# Tuning an antibody against a bacterial cupin

The target is a bacterial protein containing a cupin domain, a compact fold built from beta strands. The sequence shown may be just one domain of it. The binder is an antibody Fv, made of heavy and light variable domains. All structures and outcomes here come from computation, and none has been measured.

Target sequence: MNKYNISDFVRGWIVGGFEPTLFNTTDVEFAIQEFKKGDKEANHCHKIATEITVIVQGKALMKDMILNKGDIVKISPGEYTNFEALEDTTTAVIKLPGALNDKYLEE

Starting antibody: VH: QVQLQQSGAELVRPGTSVKISCKASGYTFTDRNAGWVKQRPGHGLEWIGDINTRILFANYNEKFKGKATLTADTSSSTAYMQLSSLTSEDSAVYFCATDSRFTYYWGQGTTLTVSS VL: DIQMTQSSSSFSVSLGDRTTITCKASEDLYGEVAWFQQKPGNAPRLLISGADILQTGVPSRFSGSGSGKDYTLSITSLQTEDVATYYCQQTDDASRTFGGGTKLEIK

A model of the two together, with the target as the first chain:
């Protein structure tokens, strides 16, 4: 078995149909993402993938819901969501399936 | 090594259609999207759209909806782009490209000339 | 669509000089920027992905940087083979918009 660090990957994306990756697949994408307090992601959706986001550490705001450590959101294809870190925050993200170029901003 | 081999140059009349092919080798075809780019002299690069080759889901830049149709044949590892109702504005070099999140490989380009 | 603006359409620079090419996005891109080099009669060549990841076989005098809406391609010690047109592309959302291109020339 080999040891890796999340810094070996681009923007925390560890598994999926991209390089570098620990496991090349289009069945799933997996990331650990780190945010500084105040970091934001604009409103967007995925048309193919279901996203599951877990707050591993910290506190975030997603579509007017405050999420604390241990909270989980499931985001269906076509459902718009956003993100704001209310403190330094770590998330775990799974997308099923792993669909490349599947991000759409609200017009 | 990844290679994208495009079909040859086309000289066609206005109002017709053309289908450009892009044959992939050196990777698993269904692991990457196939993207398409237009380049006219003086106009830079324009993204036409891409197709998810695993589920055959195509997405288009709004400008090219109704103009371009993207398909793929997984058994031959080949992506296709059909351009319809051709006008002189469609005369350009067209590139296919693999679209993985962090790596692009490009085909050699296909020159389309639409002339009366 | 996310707009990508390269503010200069061309530069004339001296051999050996340091040169920067800038690209500004209408939306935050989170480091999802690619830079391409294109010489006449050829397909574009990927130089940089993910804003700062140098591609295999690209000389180390090329580098990328940036965050948010502002991204830069740098060439240190300009060489004659660097005469080309350079494009940025946002790779964040499905529109995959290119900048207008910047042509480098030797004075």
């Amino acid at each position: 078995m080999n040891k890796y660090n999340i810094s070996d990957f681009v923007r925390g994306w560890i598994v999926g149909g991209f390089e570098p990756t620990l496991f090349n697949t289009t069945d799933v994408e997996f990331a650990i993402q780190e945010f500084k307090k105040g970091d934001k992601e604009a409103n967007h959706c995925h048309k193919i993938a279901t996203e599951i986001t877990v707050i591993v550490q910290g506190k975030a705001l997603m579509k007017d819901m405050i999420l604390n450590k241990g909270d989980i959101v499931k985001i269906s294809p076509g459902e718009y969501t956003n993100f704001e870190a209310l403190e330094d925050t770590t998330t775990a993200v799974i997308k099923l399936p792993g669909a490349l170029n599947d991000k759409y901003l609200e017009e | 090594q990844v290679q994208l081999q495009q079909s040859g140059a086309e000289l066609v009349r206005p109002g017709t259609s053309v289908k450009i092919s892009c044959k992939a080798s050196g990777y698993t075809f269904t692991d990457r999207n196939a993207g398409w780019v237009k380049q006219r002299p003086g106009h830079g690069l324009e993204w036409i759209g891409d197709i998810n080759t695993r589920i055959l889901f195509a997405n288009y830049n709004e400008k090219f909806k109704g103009k371009a149709t993207l398909t793929a044949d997984t058994s031959s590892s080949t992506a296709y782009m059909q351009l319809s109702s051709l006008t002189s504005e469609d005369s350009a070099v067209y590139f296919c490209a693999t679209d993985s999140r962090f790596t692009y490989y490009w085909g050699q380009g296909t020159t389309l000339t639409v002339s009366s | 669509d996310i707009q990508m603006t390269q503010s200069s359409s061309s530069f004339s620079v001296s051999l050996g000089d340091r040169t920067t090419i800038t690209c500004k996005a209408s939306e935050d891109l989170y480091g999802e920027v690619a830079w391409f080099q294109q010489k006449p009669g050829n397909a574009p060549r990927l130089l940089i992905s993910g804003a700062d990841i140098l591609q295999t076989g690209v000389p180390s005098r090329f580098s990328g940087s940036g965050s948010g809406k502002d991204y830069t391609l740098s060439i240190t010690s300009l060489q004659t083979e660097d005469v080309a047109t350079y494009y940025c592309q946002q790779t964040d959302d499905a529109s995959r918009t290119f900048g207008g291109g910047t042509k480098l020339e030797i004075k």

Numbering is sequential along each chain and follows no antibody scheme. Antibody residues are marked heavy or light, and unmarked residues belong to the target.

The site consists mostly of loops. In the starting model, heavy CDR-H3 meets the hydrophobic V10, W13 and F18, while CDR-H2 reaches T26, K47 and I48. Light CDR-L1 lies by R11, E41 and A42, and both chains meet the stretch from L100 to L105.

Each variant is built on the current lead, the best design so far, and compared with it. The starting antibody is the first lead.

## 1. Heavy N59->H

Heavy N59->H is predicted to leave binding about the same. This CDR-H2 position rests against Y104 whether it holds asparagine or histidine. Elsewhere, heavy R54 adds a hydrogen bond to the T26 backbone, with no evident benefit. The tyrosine seems content with either polar neighbour, and the mutation is not kept.

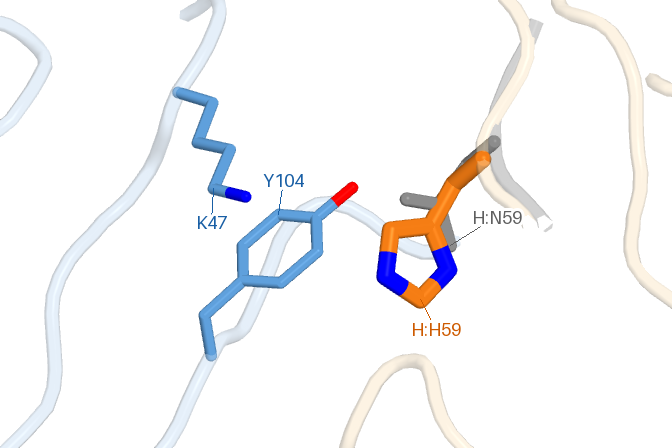
Heavy N59->H near target K47 and Y104, with the old side chain in gray, the new one in orange and target residues in blue. The close-ups each come from a single predicted structure, whose polar contacts are dashed; a bond that most other predictions lack is treated as absent in the text.

## 2. Heavy F57->L / light D92->E

The pair heavy F57->L / light D92->E is predicted to diminish binding. In CDR-H2, heavy F57 covers both K47 and I48, whereas leucine reaches only I48. In CDR-L3, light E92 preserves the aspartate's packing and salt bridge with K103.

New contacts from heavy N59 to Y104 and light Y30 to K40 do not compensate. Losing a broad ring against the lysine's hydrocarbon stem is a plausible cause, but the longer acid could also contribute. Both mutations are dropped.

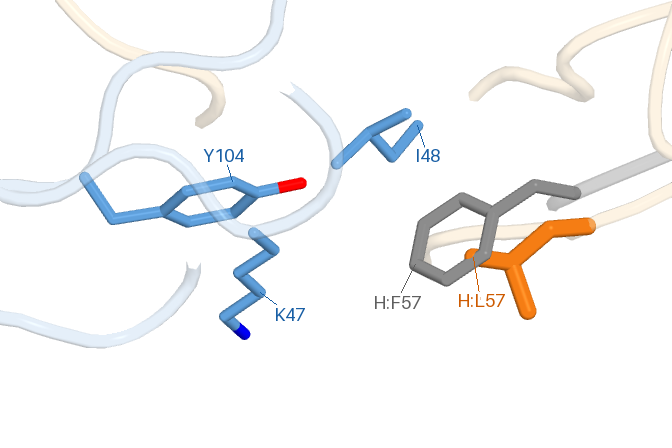
Heavy F57->L beside target K47, I48 and Y104.

## 3. Heavy D50->N / heavy N59->M

With heavy D50->N / heavy N59->M, the prediction is sharply diminished binding. The model cannot place the antibody reliably, so there are no new contacts to read. In the lead, heavy D50 hydrogen-bonds to N101 and heavy N59 lies against Y104.

Asparagine keeps the aspartate's shape but loses its charge and turns one acceptor into a donor, which may spoil the pairing with N101. Methionine could also be responsible, since tolerance of histidine says little about a flexible, nonpolar chain. The lead stands.

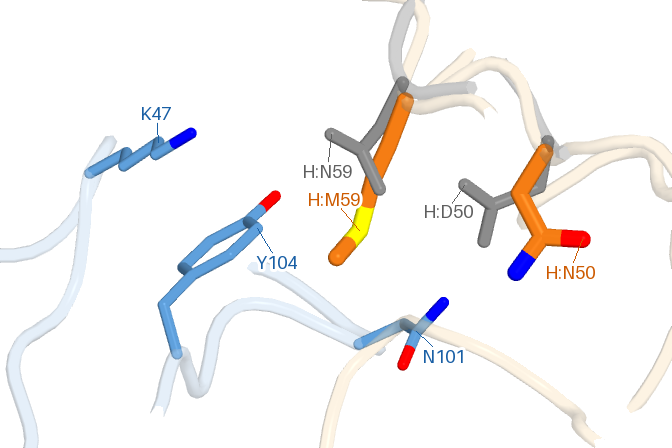
Heavy D50->N / heavy N59->M laid onto the earlier design's pose, with target K47, N101 and Y104.

## 4. Heavy D50->A / light E32->D

Heavy D50->A / light E32->D is also predicted to diminish binding severely, again without a dependable pose. Alanine cannot make the side-chain hydrogen bond from heavy D50 to N101. Shortening light E32 in CDR-L1 retains the charge but may strain its salt bridge with R11.

Both variants that replace heavy D50 lose a reliable pose, suggesting that this acid anchors the complex. Each carries another mutation, however, so that remains an inference. Neither change is kept.

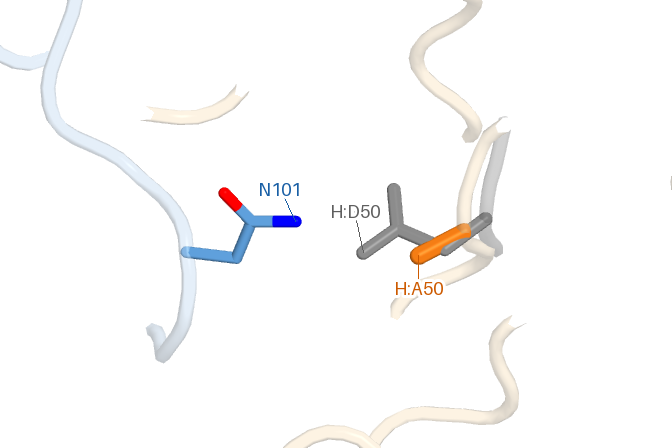
Heavy D50->A next to target N101.

## 5. Light Y30->L

Predicted binding diminishes with light Y30->L. The CDR-L1 tyrosine lies against E41 and hydrogen-bonds to the A42 backbone, while its own backbone bonds to R11. Leucine touches E41, A42, H44 and K103 but makes neither bond, and light D92 stops packing against K103.

Hydrogen bonds appear elsewhere, to N101, Y104 and L105, without rescuing the variant. This polar patch appears to suit a ring bearing a hydroxyl better than a purely aliphatic group. The tyrosine stays.

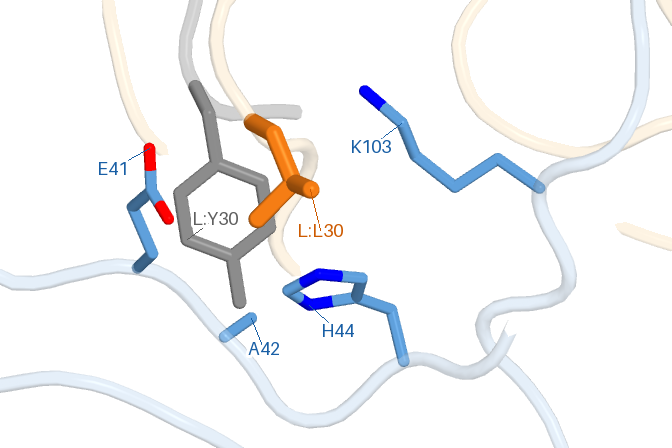
Light Y30->L with target E41, A42, H44 and K103, the old binder laid onto the new pose.

## 6. Heavy S100->T

Heavy S100->T makes no appreciable difference to predicted binding. The CDR-H3 serine only grazes G17 and L100, and threonine adds an equally faint touch on F18. An extra methyl group apparently buries too little surface to matter. Heavy N59 also gains a hydrogen bond to Y104, but the lead is unchanged.

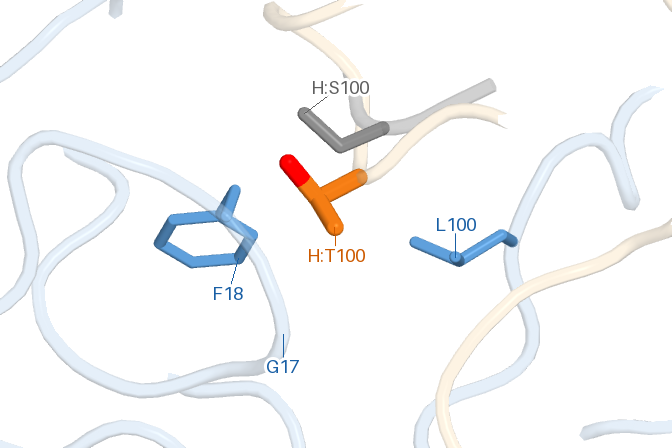
Heavy S100->T near target G17, F18 and L100.

## 7. Light I53->P

Light I53->P is predicted to diminish binding. The CDR-L2 isoleucine makes a hydrophobic contact with V10, which proline hardly reaches. The effects spread to CDR-H3, where heavy F102 loses F18 and heavy R101 loses its salt bridge with E29.

In exchange, heavy S100 settles against L100 and light D92 pairs with R11. Proline's short ring and constrained backbone probably loosen the fit around the hydrophobic patch. The mutation is discarded.

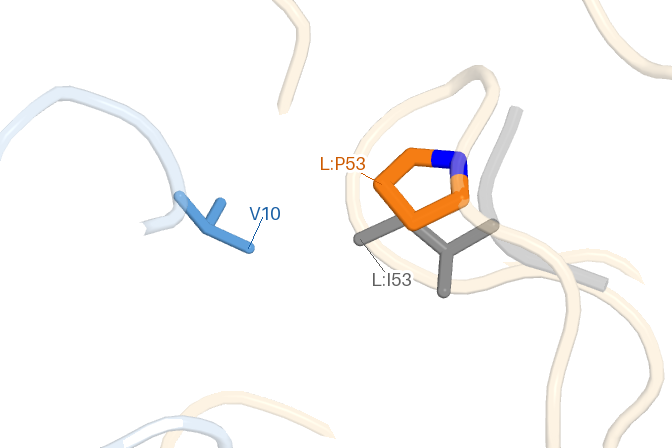
Light I53->P beside target V10.

## 8. Heavy R32->N / heavy R101->I

A steep drop in binding is predicted for heavy R32->N / heavy R101->I, and the pose becomes too uncertain to interpret. In the lead, heavy R32 of CDR-H1 merely brushes L100. Heavy R101 of CDR-H3 lies across W13 and F18 and forms a salt bridge with E29, though it sits near the like charge of K95.

Arginine's long stem and flat, charged tip suit aromatic rings, and isoleucine offers neither feature. That makes heavy R101 the likelier source of the loss, although heavy R32 might support its own loop. Both arginines remain.

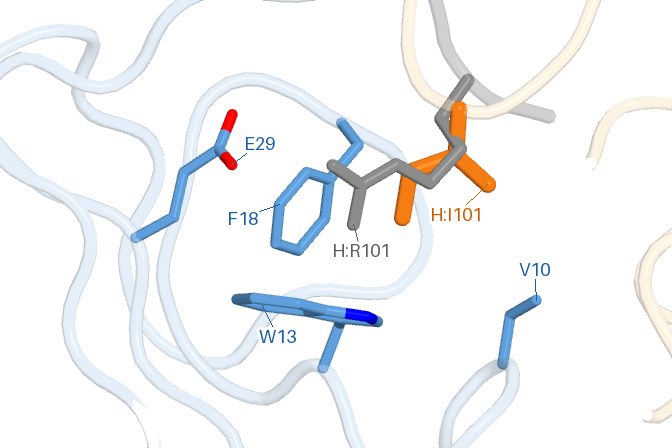
Heavy R101->I among target V10, W13, F18 and E29.

## 9. Heavy R54->S

For heavy R54->S, predicted binding holds about level. The CDR-H2 arginine touches and hydrogen-bonds to T26, while serine makes no persistent contact with the target. A visible contact can evidently be worth little, perhaps because ordering a long, flexible side chain costs about as much as it returns. The current lead stays.

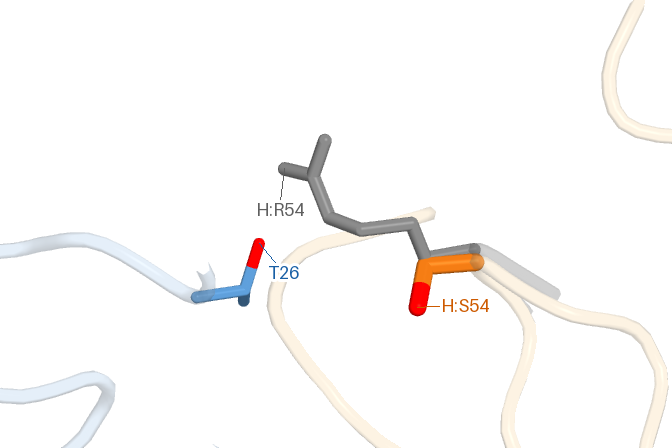
Heavy R54->S near target T26.

## 10. Heavy R54->K / heavy S100->N

Heavy R54->K / heavy S100->N is predicted to boost binding. Lysine retains the hydrogen bond to T26 and trades the arginine's packing there for a salt bridge with D27. Heavy N100 only skims G17, F18 and L100, much as threonine does.

Heavy N59 gains its bond to Y104, but that also occurs in neutral and weaker variants. The new charge pair is the most attractive explanation, though neither mutation is tested alone. Both are carried forward in the new lead.

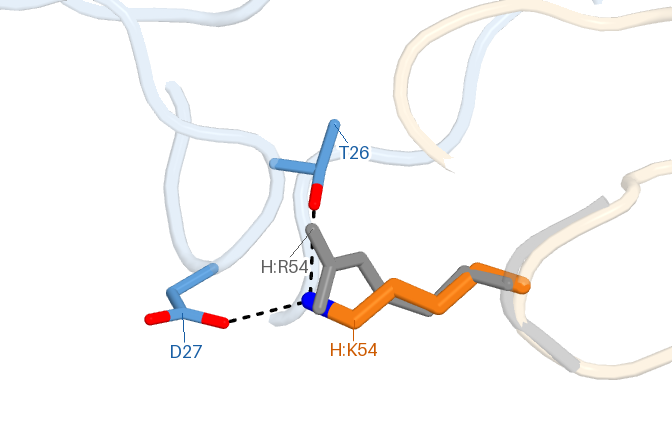
Heavy R54->K with target T26 and D27.

## 11. Heavy D31->F

Predicted binding gets a boost from heavy D31->F. The CDR-H1 aspartate has only glancing contact with N24, T26 and L100, whereas phenylalanine lies against N24, T25 and T26. Polar residues still offer backbone and carbon surfaces that a ring can cover, which probably explains the gain. Removing a negative charge near the acidic D27 might help too.

The hydrogen bond from heavy N59 to Y104 disappears, another sign that it matters little. This variant becomes the current lead.

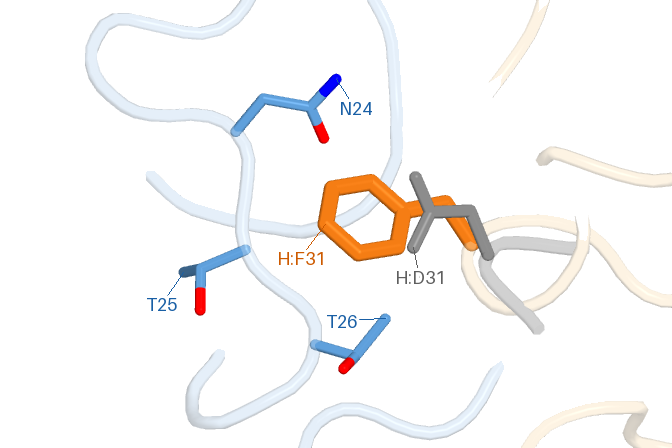
Heavy D31->F against target N24, T25 and T26.

## 12. Light D92->P

Light D92->P is predicted to diminish binding greatly. The aspartate lies against K103 and forms a salt bridge with it, while proline touches L105 instead. Other contacts go as well: heavy F57 with K47, light I2 with L105, and the hydrogen bond from light Y30 to the A42 backbone.

Packing gains for heavy N33 and light Y30, and a salt bridge from light D52 to R11, fall short. Proline probably both removes a useful charge and distorts CDR-L3, so the salt bridge alone cannot be blamed. The aspartate is retained.

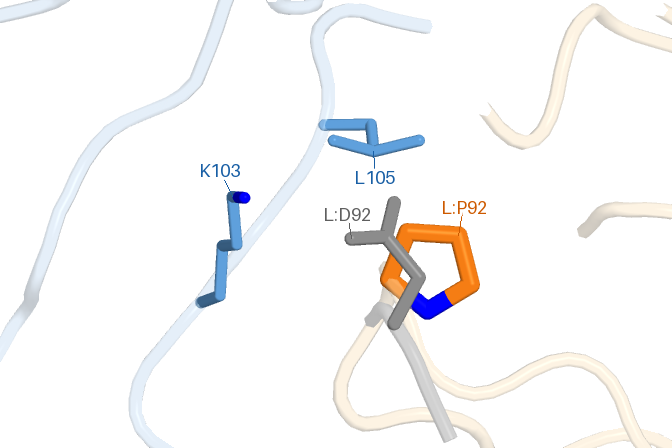
Light D92->P beside target K103 and L105.

## 13. Heavy R101->I / light G31->Y

The combination heavy R101->I / light G31->Y is predicted to diminish binding. Isoleucine touches L100 but gives up the arginine's contacts with W13, F18 and E29. In CDR-L1, tyrosine leans on R11, replacing the glycine's backbone hydrogen bond to it.

Light D52 gains a salt bridge with R11, and CDR-L3 adds hydrogen bonds to N101 and L105, yet the lead stands. Both variants carrying heavy I101 fare worse, consistent with a need to cover the aromatic patch. Neither isolates that mutation, and the loss of a flexible glycine may count here too.

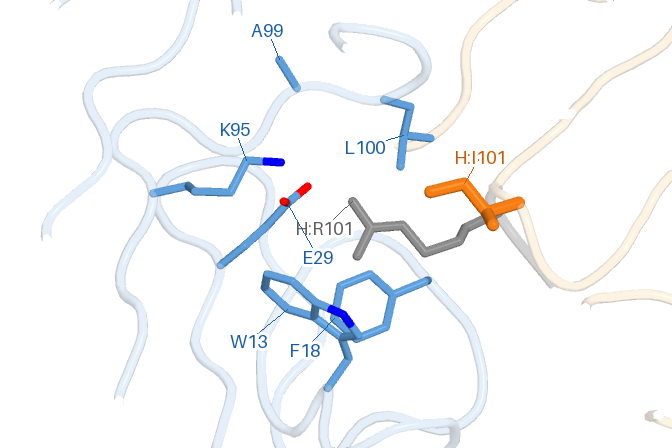
Heavy R101->I with target W13, F18, E29, K95, A99 and L100.

## 14. Heavy N33->A / light Y30->F

Heavy N33->A / light Y30->F brings a large predicted drop in binding. Heavy N33 of CDR-H1 hydrogen-bonds to the L100 backbone, whereas alanine scarcely meets L100 and N101. Light F30 contacts R11, D39 and E41 but loses the tyrosine's bonds to R11 and A42.

Added contacts from heavy D50 to N101 and heavy N59 to Y104 do not offset this. Leucine and phenylalanine both lack the hydroxyl of light Y30, which suggests that it matters, though its share cannot be separated here from that of heavy N33. Neither mutation is kept.

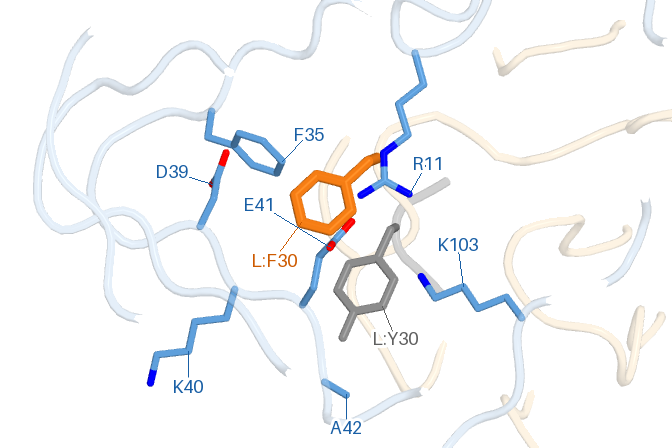
Light Y30->F surrounded by target R11, F35, D39, K40, E41, A42 and K103.

## 15. Heavy I55->L / heavy F102->W

Heavy I55->L / heavy F102->W is predicted to boost binding. Leucine preserves the CDR-H2 contact with I48, and tryptophan meets V10, W13 and F18, just as phenylalanine does in the current lead. Heavy R101 loses its salt bridge with E29 but also moves clear of K95.

The contacts do not settle the cause. A larger ring may fill the hydrophobic patch better, leucine may fit more comfortably, or reduced repulsion may help. Both mutations are carried forward.

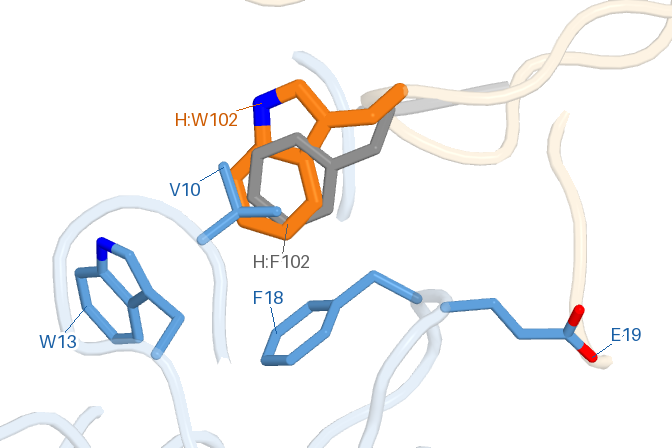
Heavy F102->W with target V10, W13, F18 and E19.

## What this target wants from a binder

The best design is variant 15, which carries heavy D31->F / R54->K / I55->L / S100->N / F102->W and an unchanged light chain. Its interface is modelled with confidence, and it is predicted to bind far better than the starting antibody.

Final antibody: VH: QVQLQQSGAELVRPGTSVKISCKASGYTFTFRNAGWVKQRPGHGLEWIGDINTKLLFANYNEKFKGKATLTADTSSSTAYMQLSSLTSEDSAVYFCATDNRWTYYWGQGTTLTVSS VL: DIQMTQSSSSFSVSLGDRTTITCKASEDLYGEVAWFQQKPGNAPRLLISGADILQTGVPSRFSGSGSGKDYTLSITSLQTEDVATYYCQQTDDASRTFGGGTKLEIK

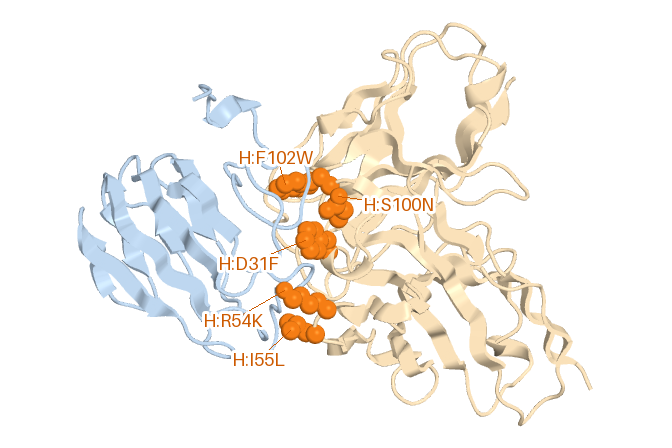
The final complex, with the target in pale blue, the binder in pale orange and side chains that differ from the start as orange spheres.

The predictions favor broad coverage of the patch formed by V10, W13 and F18, using a large aromatic at heavy 102, arginine at heavy 101 and isoleucine at light 53. The salt bridge to E29 appears dispensable. They also favor a ring at heavy 31 over N24 to T26, and an aliphatic at heavy 55 beside an aromatic at heavy 57 for K47 and I48.

The favored polar contacts are heavy N33 to the L100 backbone, heavy D50 to N101 and light Y30 to the A42 backbone. The favored charge pairs are light D92 with K103, light E32 with R11 and heavy K54 with D27. Many of these preferences rest on paired mutations and remain tentative. Heavy 59 tolerates histidine, and heavy 100 accepts several small polar residues.

The predictions argue against proline at light 53 or 92, removing the acid at heavy 50, shortening heavy R101, and trading light Y30 for a side chain without its hydroxyl. In these models, extra contacts elsewhere do not make up for such changes.